# Shaping a minibinder against a Streptomyces LysM repeat protein

The target is a LysM repeat protein from Streptomyces, possibly a single domain of it.

Target sequence: MTTNTANITHYTVKSGDTLTAIAARFGTTVEQLVKWNNIPNPDLIKVGQQLIVARADSPQETRYTGPVR

Starting minibinder: SIYDRIAALIQRMIRIVEAGGDVDDVMLELAAFADRNPISEESFILINAASNAVNYAKTREEMLARLRELRELARRRAQ

Modelled complex:
């Protein structure tokens, strides 16, 4: 079995970002972001904060018939 | 190794905080590092924890304590 370490997608918080907008952008939920990042309060994020926003272990998900990445 | 680089990053963050430097500058150092390095999930745990220490510690003393623990963890993983 030739399984590589799971890759993550990370994101640097920018001015004006919210977890809600970030979640929508990356196709996830605020709850998932909180869990992945151990965020004690979802209303308290700062510019420069480093977030896991996806885990790209598989190149394609079947949720949607979107373009190949 | 990536853990040597993470330990060096955290040491720079500690020096900025000890000198009374701006937290925004510490976050910029962290962000630049994360952007330039191919980071696995395992090693990103340290990057995320360092970011949380800077952002969520209630005192400068707590921030430094958390950063020093993470530096030592990175040093151990580099060995």
């Amino acid at each position: 079995m030739t399984t590589n370490t799971a890759n993550i997608t990370h994101y640097t918080v920018k001015s004006g970002d919210t977890l809600t907008a970030i979640a929508a952008r990356f196709g996830t939920t605020v709850e998932q972001l909180v869990k992945w990042n151990n965020i004690p309060n979802p209303d308290l994020i700062k510019v420069g904060q480093q977030l896991i926003v996806a885990r790209a272990d598989s190149p394609q998900e079947t949720r949607y018939t979107g373009p190949v990445r | 190794s990536i853990y040597d680089r993470i330990a060096a990053l955290i040491q720079r963050m500690i020096r900025i905080v000890e000198a009374g430097g701006d937290v925004d500058d510490v976050m910029l150092e962290l962000a630049a590092f994360a952007d330039r390095n191919p980071i696995s999930e395992e090693s990103f745990i340290l990057i995320n924890a360092a970011s949380n220490a800077v952002n969520y510690a209630k005192t400068r003393e707590e921030m430094l304590a958390r950063l020093r623990e993470l530096r030592e963890l990175a040093r151990r993983r580099a060995q």

Every structure here is modelled, and every effect on binding is judged by computation rather than measured.

The 79-residue binder sits mainly with its third helix along the target strand running from G48 to I52. Binder E41 and F44 lie near target I8, binder N48, S51 and N52 make hydrogen bonds in the middle, and binder N55 and Y56 reach the target loop around L44. From the second helix, M27 touches target G48 and Q49.

Each round is compared with the working design, the best so far. Substitutions always name binder residues.

## The target loop around L44

Q: Binder Y56 rests on target P40, L44 and Q49, hydrogen bonding to Q49 and the L44 backbone. Is predicted binding enhanced by Y56V?

A: No, it is greatly diminished, and the complex cannot be modelled with confidence. Valine probably lacks the reach to cover this loop, and it has no hydroxyl for hydrogen bonding.

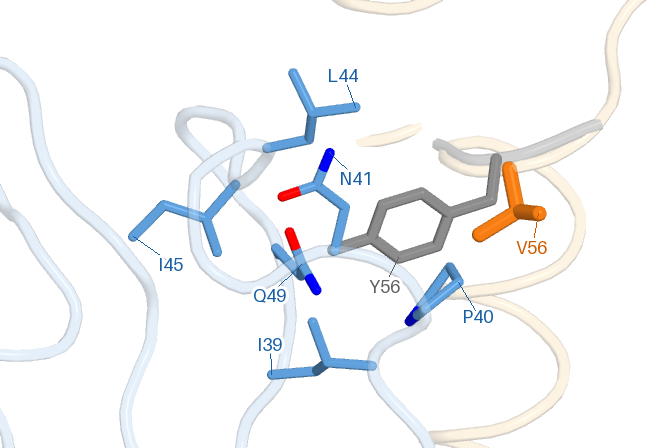
Y56V laid onto the earlier pose near target P40, L44 and Q49, with the old side chain gray, the new one orange and target residues blue. Each close-up shows one of several predicted models, with close polar atoms joined by dashes; the discussion ignores those that don't recur across predictions.

Q: Binder N55 touches target K46 and hydrogen bonds to target Q49. Can you tell me whether N55R improves or worsens predicted binding?

A: It worsens it sharply, leaving no reliable pose. A long, positive arginine may be crowded here and repelled by the target lysine.

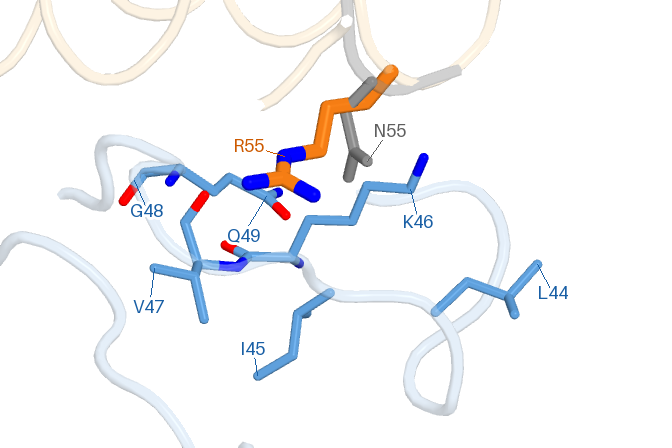
N55R laid onto the earlier pose near target K46 and Q49.

## The target strand around Q50

Q: Binder A34, on the second helix, only grazes target H10 and Q50. How does A34V look for binding?

A: Promising: predicted binding improves. Valine settles against target Q50, and its extra methyl groups plausibly fill a small gap. A34V enters the working design.

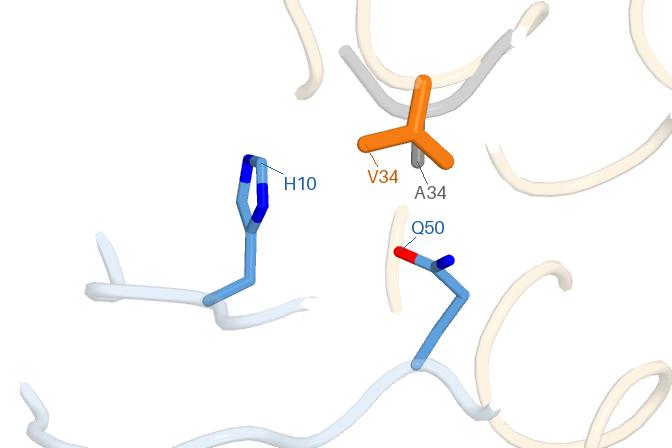
A34V beside target H10 and Q50.

Q: Binder V23 brushes target K46, D24 forms a salt bridge with it, and A31 grazes target T12, G48 and Q50. In which direction does V23E/D24H/A31S push predicted binding?

A: Downward. Binder H24 has no lasting contact, E23 only brushes the lysine, and S31 remains marginal. The lost salt bridge is a plausible cause, though no substitution is tested separately.

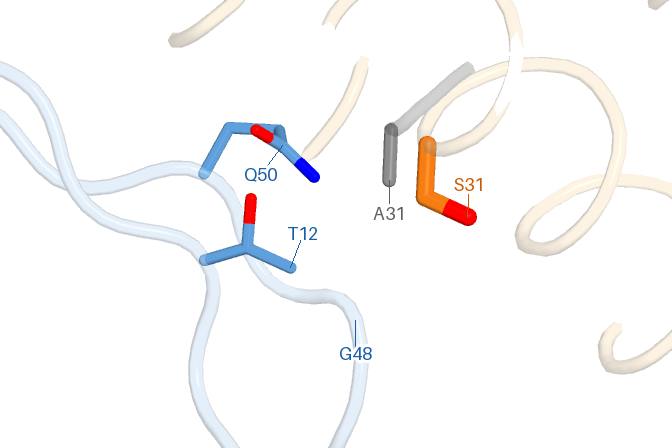
A31S beside target T12, G48 and Q50.

Q: Binder M27 lies on target K46, G48 and Q49, N48 hydrogen bonds to target N37 and the Q50 backbone, and Y56 covers the L44 loop. Could M27N/N48Q/Y56T weaken the interaction?

A: Yes, it is predicted to weaken it greatly, with no dependable pose. Removing the tyrosine could suffice, as Y56V suggests, so this says little about the other two positions.

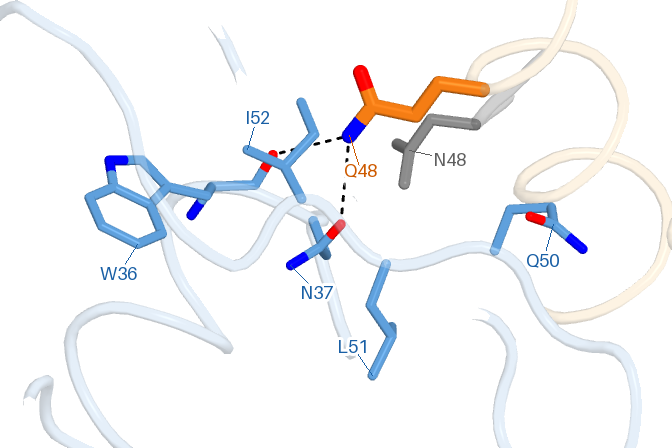
N48Q beside target N37, Q50 and I52.

Q: Binder F44 nestles among target I8, H10, Q50, L51 and I52. Can I order F44T without worrying about losing binding?

A: No, predicted binding drops steeply and the binder finds no convincing placement. Small, polar threonine probably leaves bare the largely nonpolar patch that the ring covered.

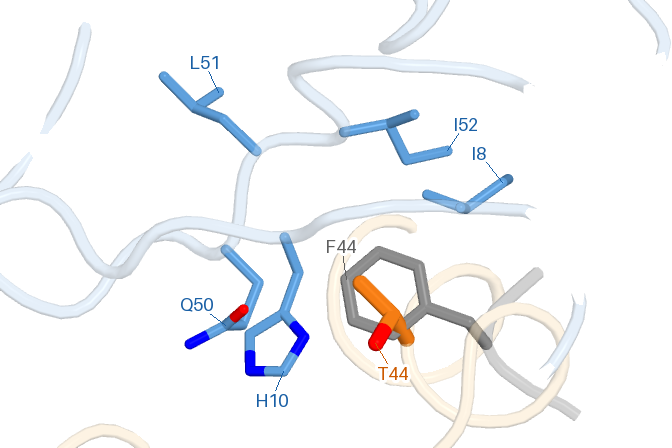
F44T among target I8, H10, Q50, L51 and I52.

Q: Binder A31 grazes target T12, G48 and Q50, while V34 and S51 lean on Q50, the serine also hydrogen bonding to its backbone. Is predicted binding enhanced by A31S/V34Q/S51L?

A: No, it is greatly diminished, and the pose becomes uncertain. Leucine cannot make the serine's side-chain hydrogen bond and may crowd the strand, but the other substitutions could share the blame.

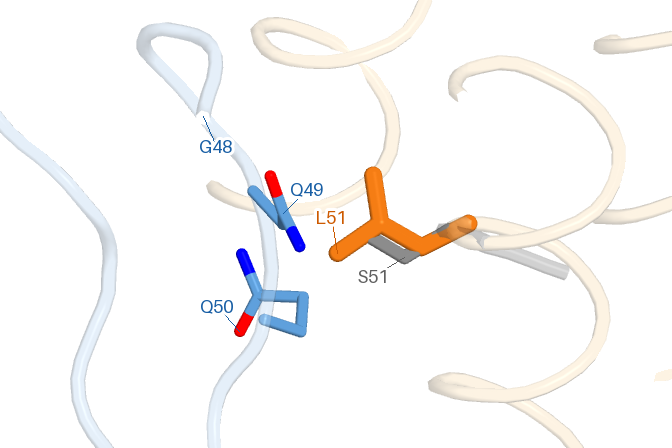
S51L laid onto the earlier pose near target G48, Q49 and Q50.

Q: Binder V34 and I47 both press against target Q50. Can you tell me whether V34I/I47Y improves or worsens predicted binding?

A: It worsens it severely, and no trustworthy pose emerges. Both side chains grow, so together they may overfill the space around that glutamine.

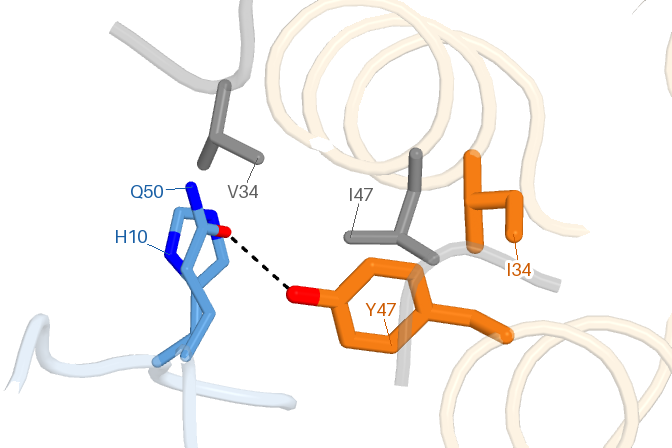
V34I/I47Y beside target H10 and Q50.

## The ends and middle of the third helix

Q: Binder E41 touches target A6 and I8 and forms a salt bridge with target R55. Binder N55 touches target K46 and hydrogen bonds to Q49 and the L44 backbone. How does E41A/N55A look for binding?

A: Promising: predicted binding improves despite the loss of those polar bonds. Binder A41 keeps contact with target I8, A55 only skims target K46 and Q49, and A31 now meets target G48. Alanine favors helices and may let the binder sit closer. Both substitutions join the working design, with the credit undivided for now.

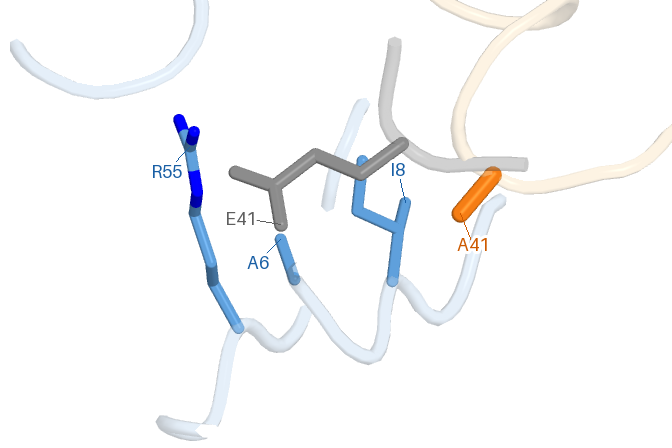
E41A beside target A6, I8 and R55.

Q: The binder's own N37, in a loop, has no lasting target contact, while S51 touches target Q50 and hydrogen bonds to its backbone. In which direction does N37H/S51T push predicted binding?

A: Downward. Binder H37 stays clear of the target. T51 keeps the hydrogen bond and also touches target Q49, and binder N52 gains a bond to the target N38 backbone. These contacts do not explain the decline.

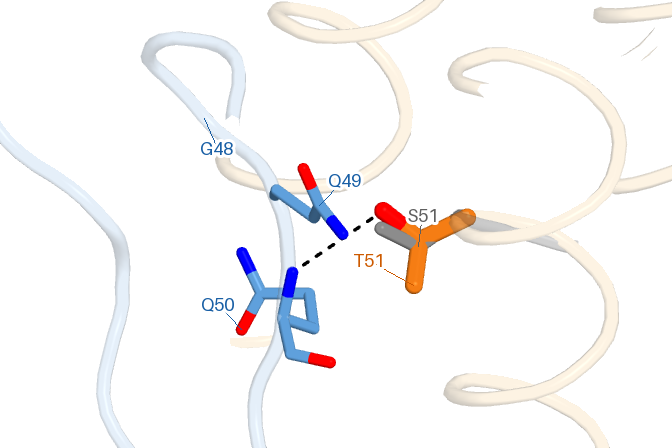
S51T, from N37H/S51T, beside target G48, Q49 and Q50.

Q: With binder S51 still bonded to the target Q50 backbone, could S51T alone weaken the interaction?

A: Yes, it is predicted to weaken it. The same extra contacts with target Q49 and N38 appear, so more contacts need not mean a better design. Threonine's branched side chain may fit this helix slightly awkwardly in its present surroundings.

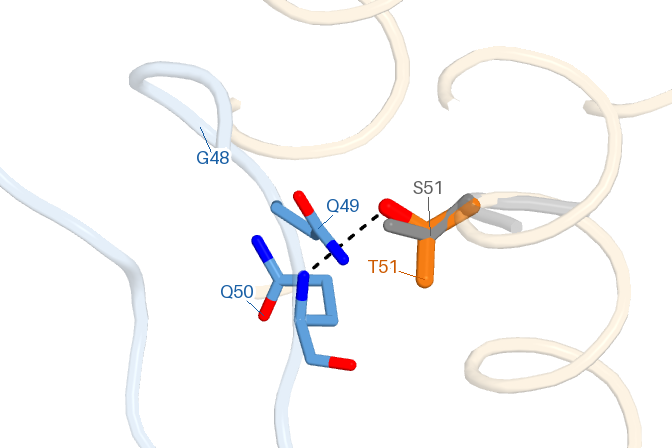
S51T alone beside target G48, Q49 and Q50.

Q: Binder A49 makes no steady contact with the target, and S51 sits on target Q50. Can I order A49D/S51T without worrying about losing binding?

A: No, predicted binding drops. Binder D49 reaches nothing on the target, while T51 again touches target Q49 and Q50 and keeps its hydrogen bond. The threonine alone could account for the result.

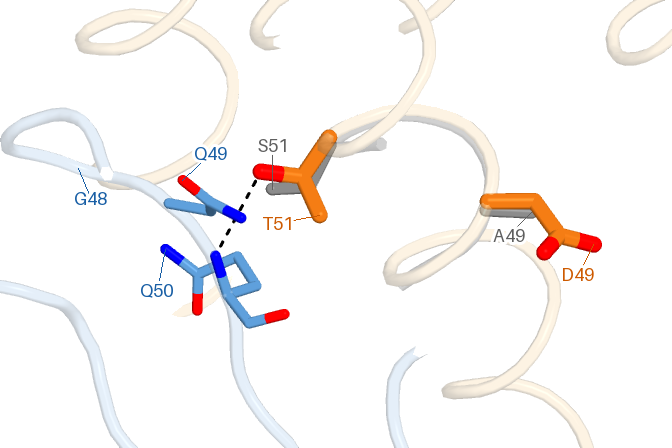
A49D/S51T with target G48, Q49 and Q50.

Q: Binder Q11, on the first helix, is out of contact, A41 touches target I8, and S51 bonds to the target Q50 backbone. Is predicted binding enhanced by Q11D/A41E/S51T?

A: No, it is greatly diminished. Binder D11 remains out of contact, and E41 touches target I8 without recovering its salt bridge. T51 lies on target Q49 and Q50 but loses the hydrogen bond, although binder N52 gains one to the target N38 backbone. An unpaired charge beside isoleucine may be costly.

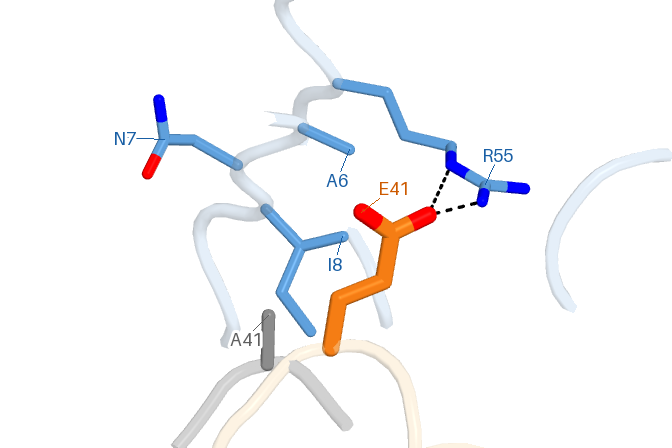
A41E beside target A6, I8 and R55.

Q: Starting again from the noncontacting binder Q11 and from S51 on target Q50, can you tell me whether Q11D/S51T improves or worsens predicted binding?

A: It worsens it, though less than in the previous round. Binder D11 makes no contact, T51 retains its backbone bond, and N52 again reaches target N38. The two variants differ only at position 41, which points to alanine suiting it better than glutamate.

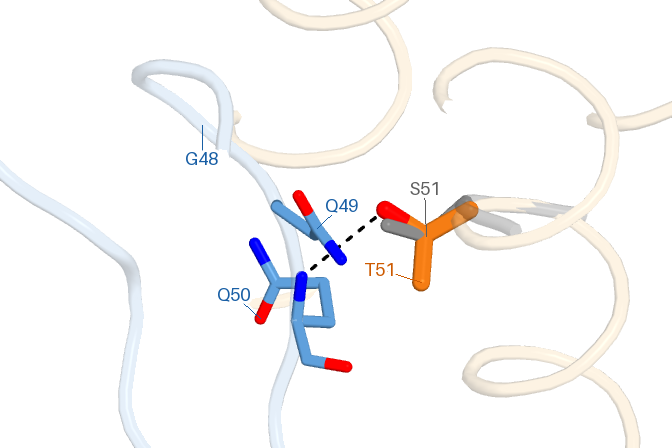
S51T, from Q11D/S51T, beside target G48, Q49 and Q50.

## The second helix and the patch around target I8

Q: Binder A31 sits against target G48. How does A31Q look for binding?

A: Poor; predicted binding deteriorates. Glutamine touches target T12 instead, and binder A55 meets target Q49, but binder V23 and M27 both lose target K46. The longer side chain seems to nudge the second helix out of place.

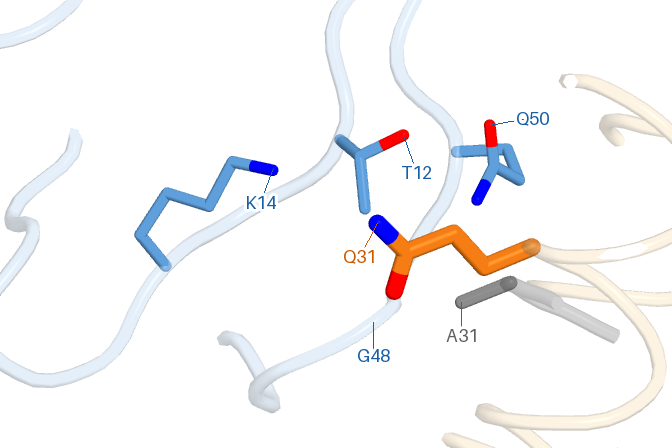
A31Q beside target T12, G48 and Q50.

Q: Binder F44 spans target I8, H10, Q50, L51 and I52. In which direction does F44L push predicted binding?

A: Steeply downward. Leucine keeps target I8, H10 and I52 but misses Q50 and L51. Taken with F44T, this suggests that the site needs the breadth of the ring as well as nonpolar character.

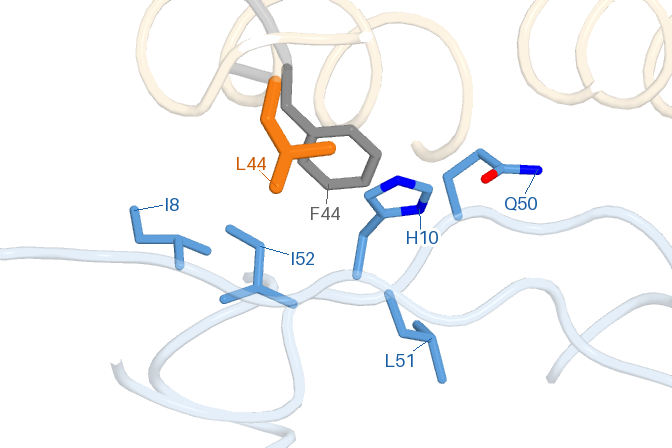
F44L among target I8, H10, Q50, L51 and I52.

Q: Binder M27 lies across target K46, G48 and Q49, V34 touches target Q50, and A41 touches target I8. Could M27R/V34A/A41E weaken the interaction?

A: Yes, it is expected to weaken it greatly. Binder R27 touches target K46 and bonds to the V47 backbone but leaves G48 and Q49. Binder A34 hardly reaches target Q50, E41 stays on target I8, and binder V23 and A31 lose their contacts. Two substitutions reverse earlier favorable changes, so arginine's share is unclear.

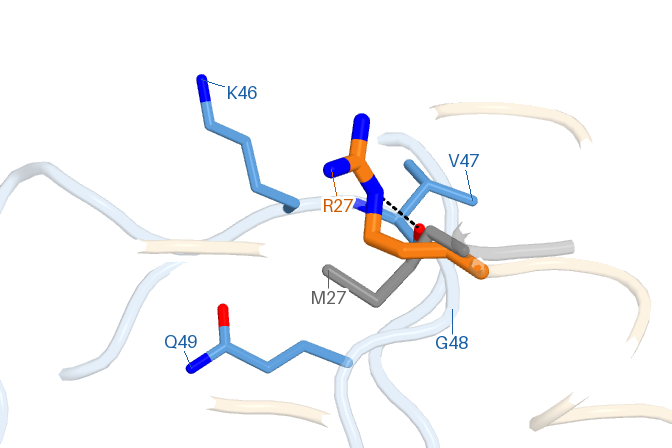
M27R beside target K46, V47, G48 and Q49.

Q: Binder M27 covers target K46, G48 and Q49, L30 touches target Q50, and F44 fills the patch by target I8. Can I order M27L/L30E/F44L without worrying about losing binding?

A: No, predicted binding falls sharply and no pose is convincing. F44L is damaging by itself, and a charge at position 30 may further disturb the packing.

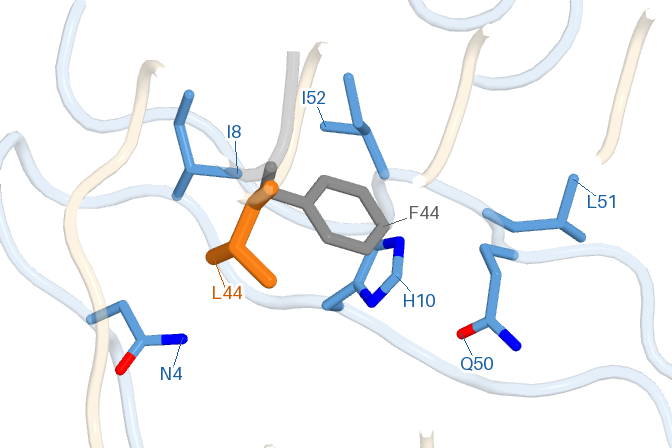
F44L, from M27L/L30E/F44L, among target I8, H10, Q50 and I52.

Q: Binder L30 and S51 touch target Q50, the serine also bonding to its backbone, and the binder's loop residue I39 grazes target H10. Is predicted binding enhanced by L30F/I39L/S51T?

A: Yes, it is enhanced, and all three enter the working design. Neither binder F30 nor L39 holds a target contact, and V23 loses target K46. T51 keeps its bond and adds target Q49, while binder N52 bonds to the target N38 backbone. Since S51T alone was unfavorable, the gain seems to depend on one or both of its companions, perhaps through packing within the binder. The interface contacts do not explain it.

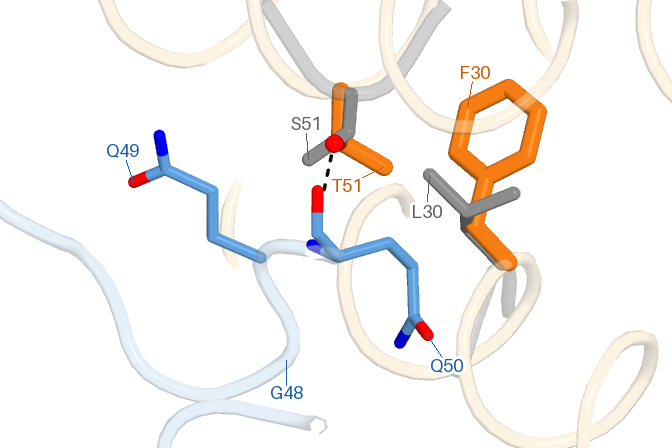
L30F and S51T with target G48, Q49 and Q50.

## The whole interface

The best design overall carries L30F/A34V/I39L/E41A/S51T/N55A. It is predicted to bind far better than the start, with a confidently modelled interface.

Final sequence: SIYDRIAALIQRMIRIVEAGGDVDDVMLEFAAFVDRNPLSAESFILINAATNAVAYAKTREEMLARLRELRELARRRAQ

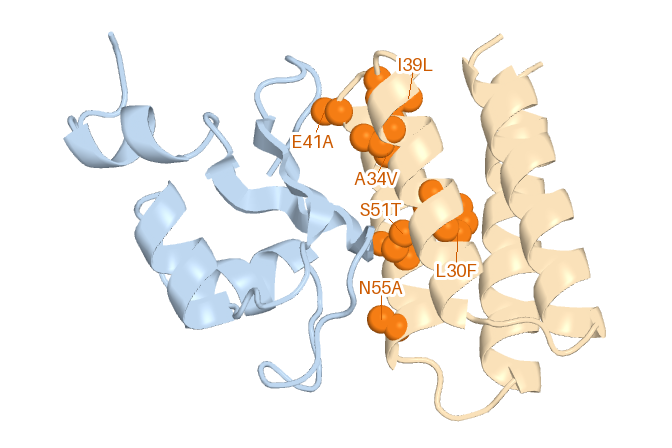
The final complex, with the target pale blue, the binder pale orange and side chains that differ from the start as orange spheres.

The predictions favor an aromatic residue at each end of the contact. Binder F44 covers target I8, H10 and Q50 through I52, while binder Y56 covers the loop around target P40 and L44 and hydrogen bonds there. Every smaller replacement tried at either position fares much worse.

Between them, the favored designs keep compact polar side chains for the target backbone: binder N48 and a serine or threonine at 51 for target Q50, and binder N52 for target N37 and N38. Threonine comes out ahead only alongside L30F/I39L.

Around these, the predictions favor modest nonpolar side chains: binder V34 and I47 against target Q50, M27 across target K46, G48 and Q49, and alanine at 31, 41 and 55. They argue against arginine at 55, glutamate at 41, glutamine at 31, and enlarging 34 and 47 together. An added contact or salt bridge does not by itself make a design better against this target.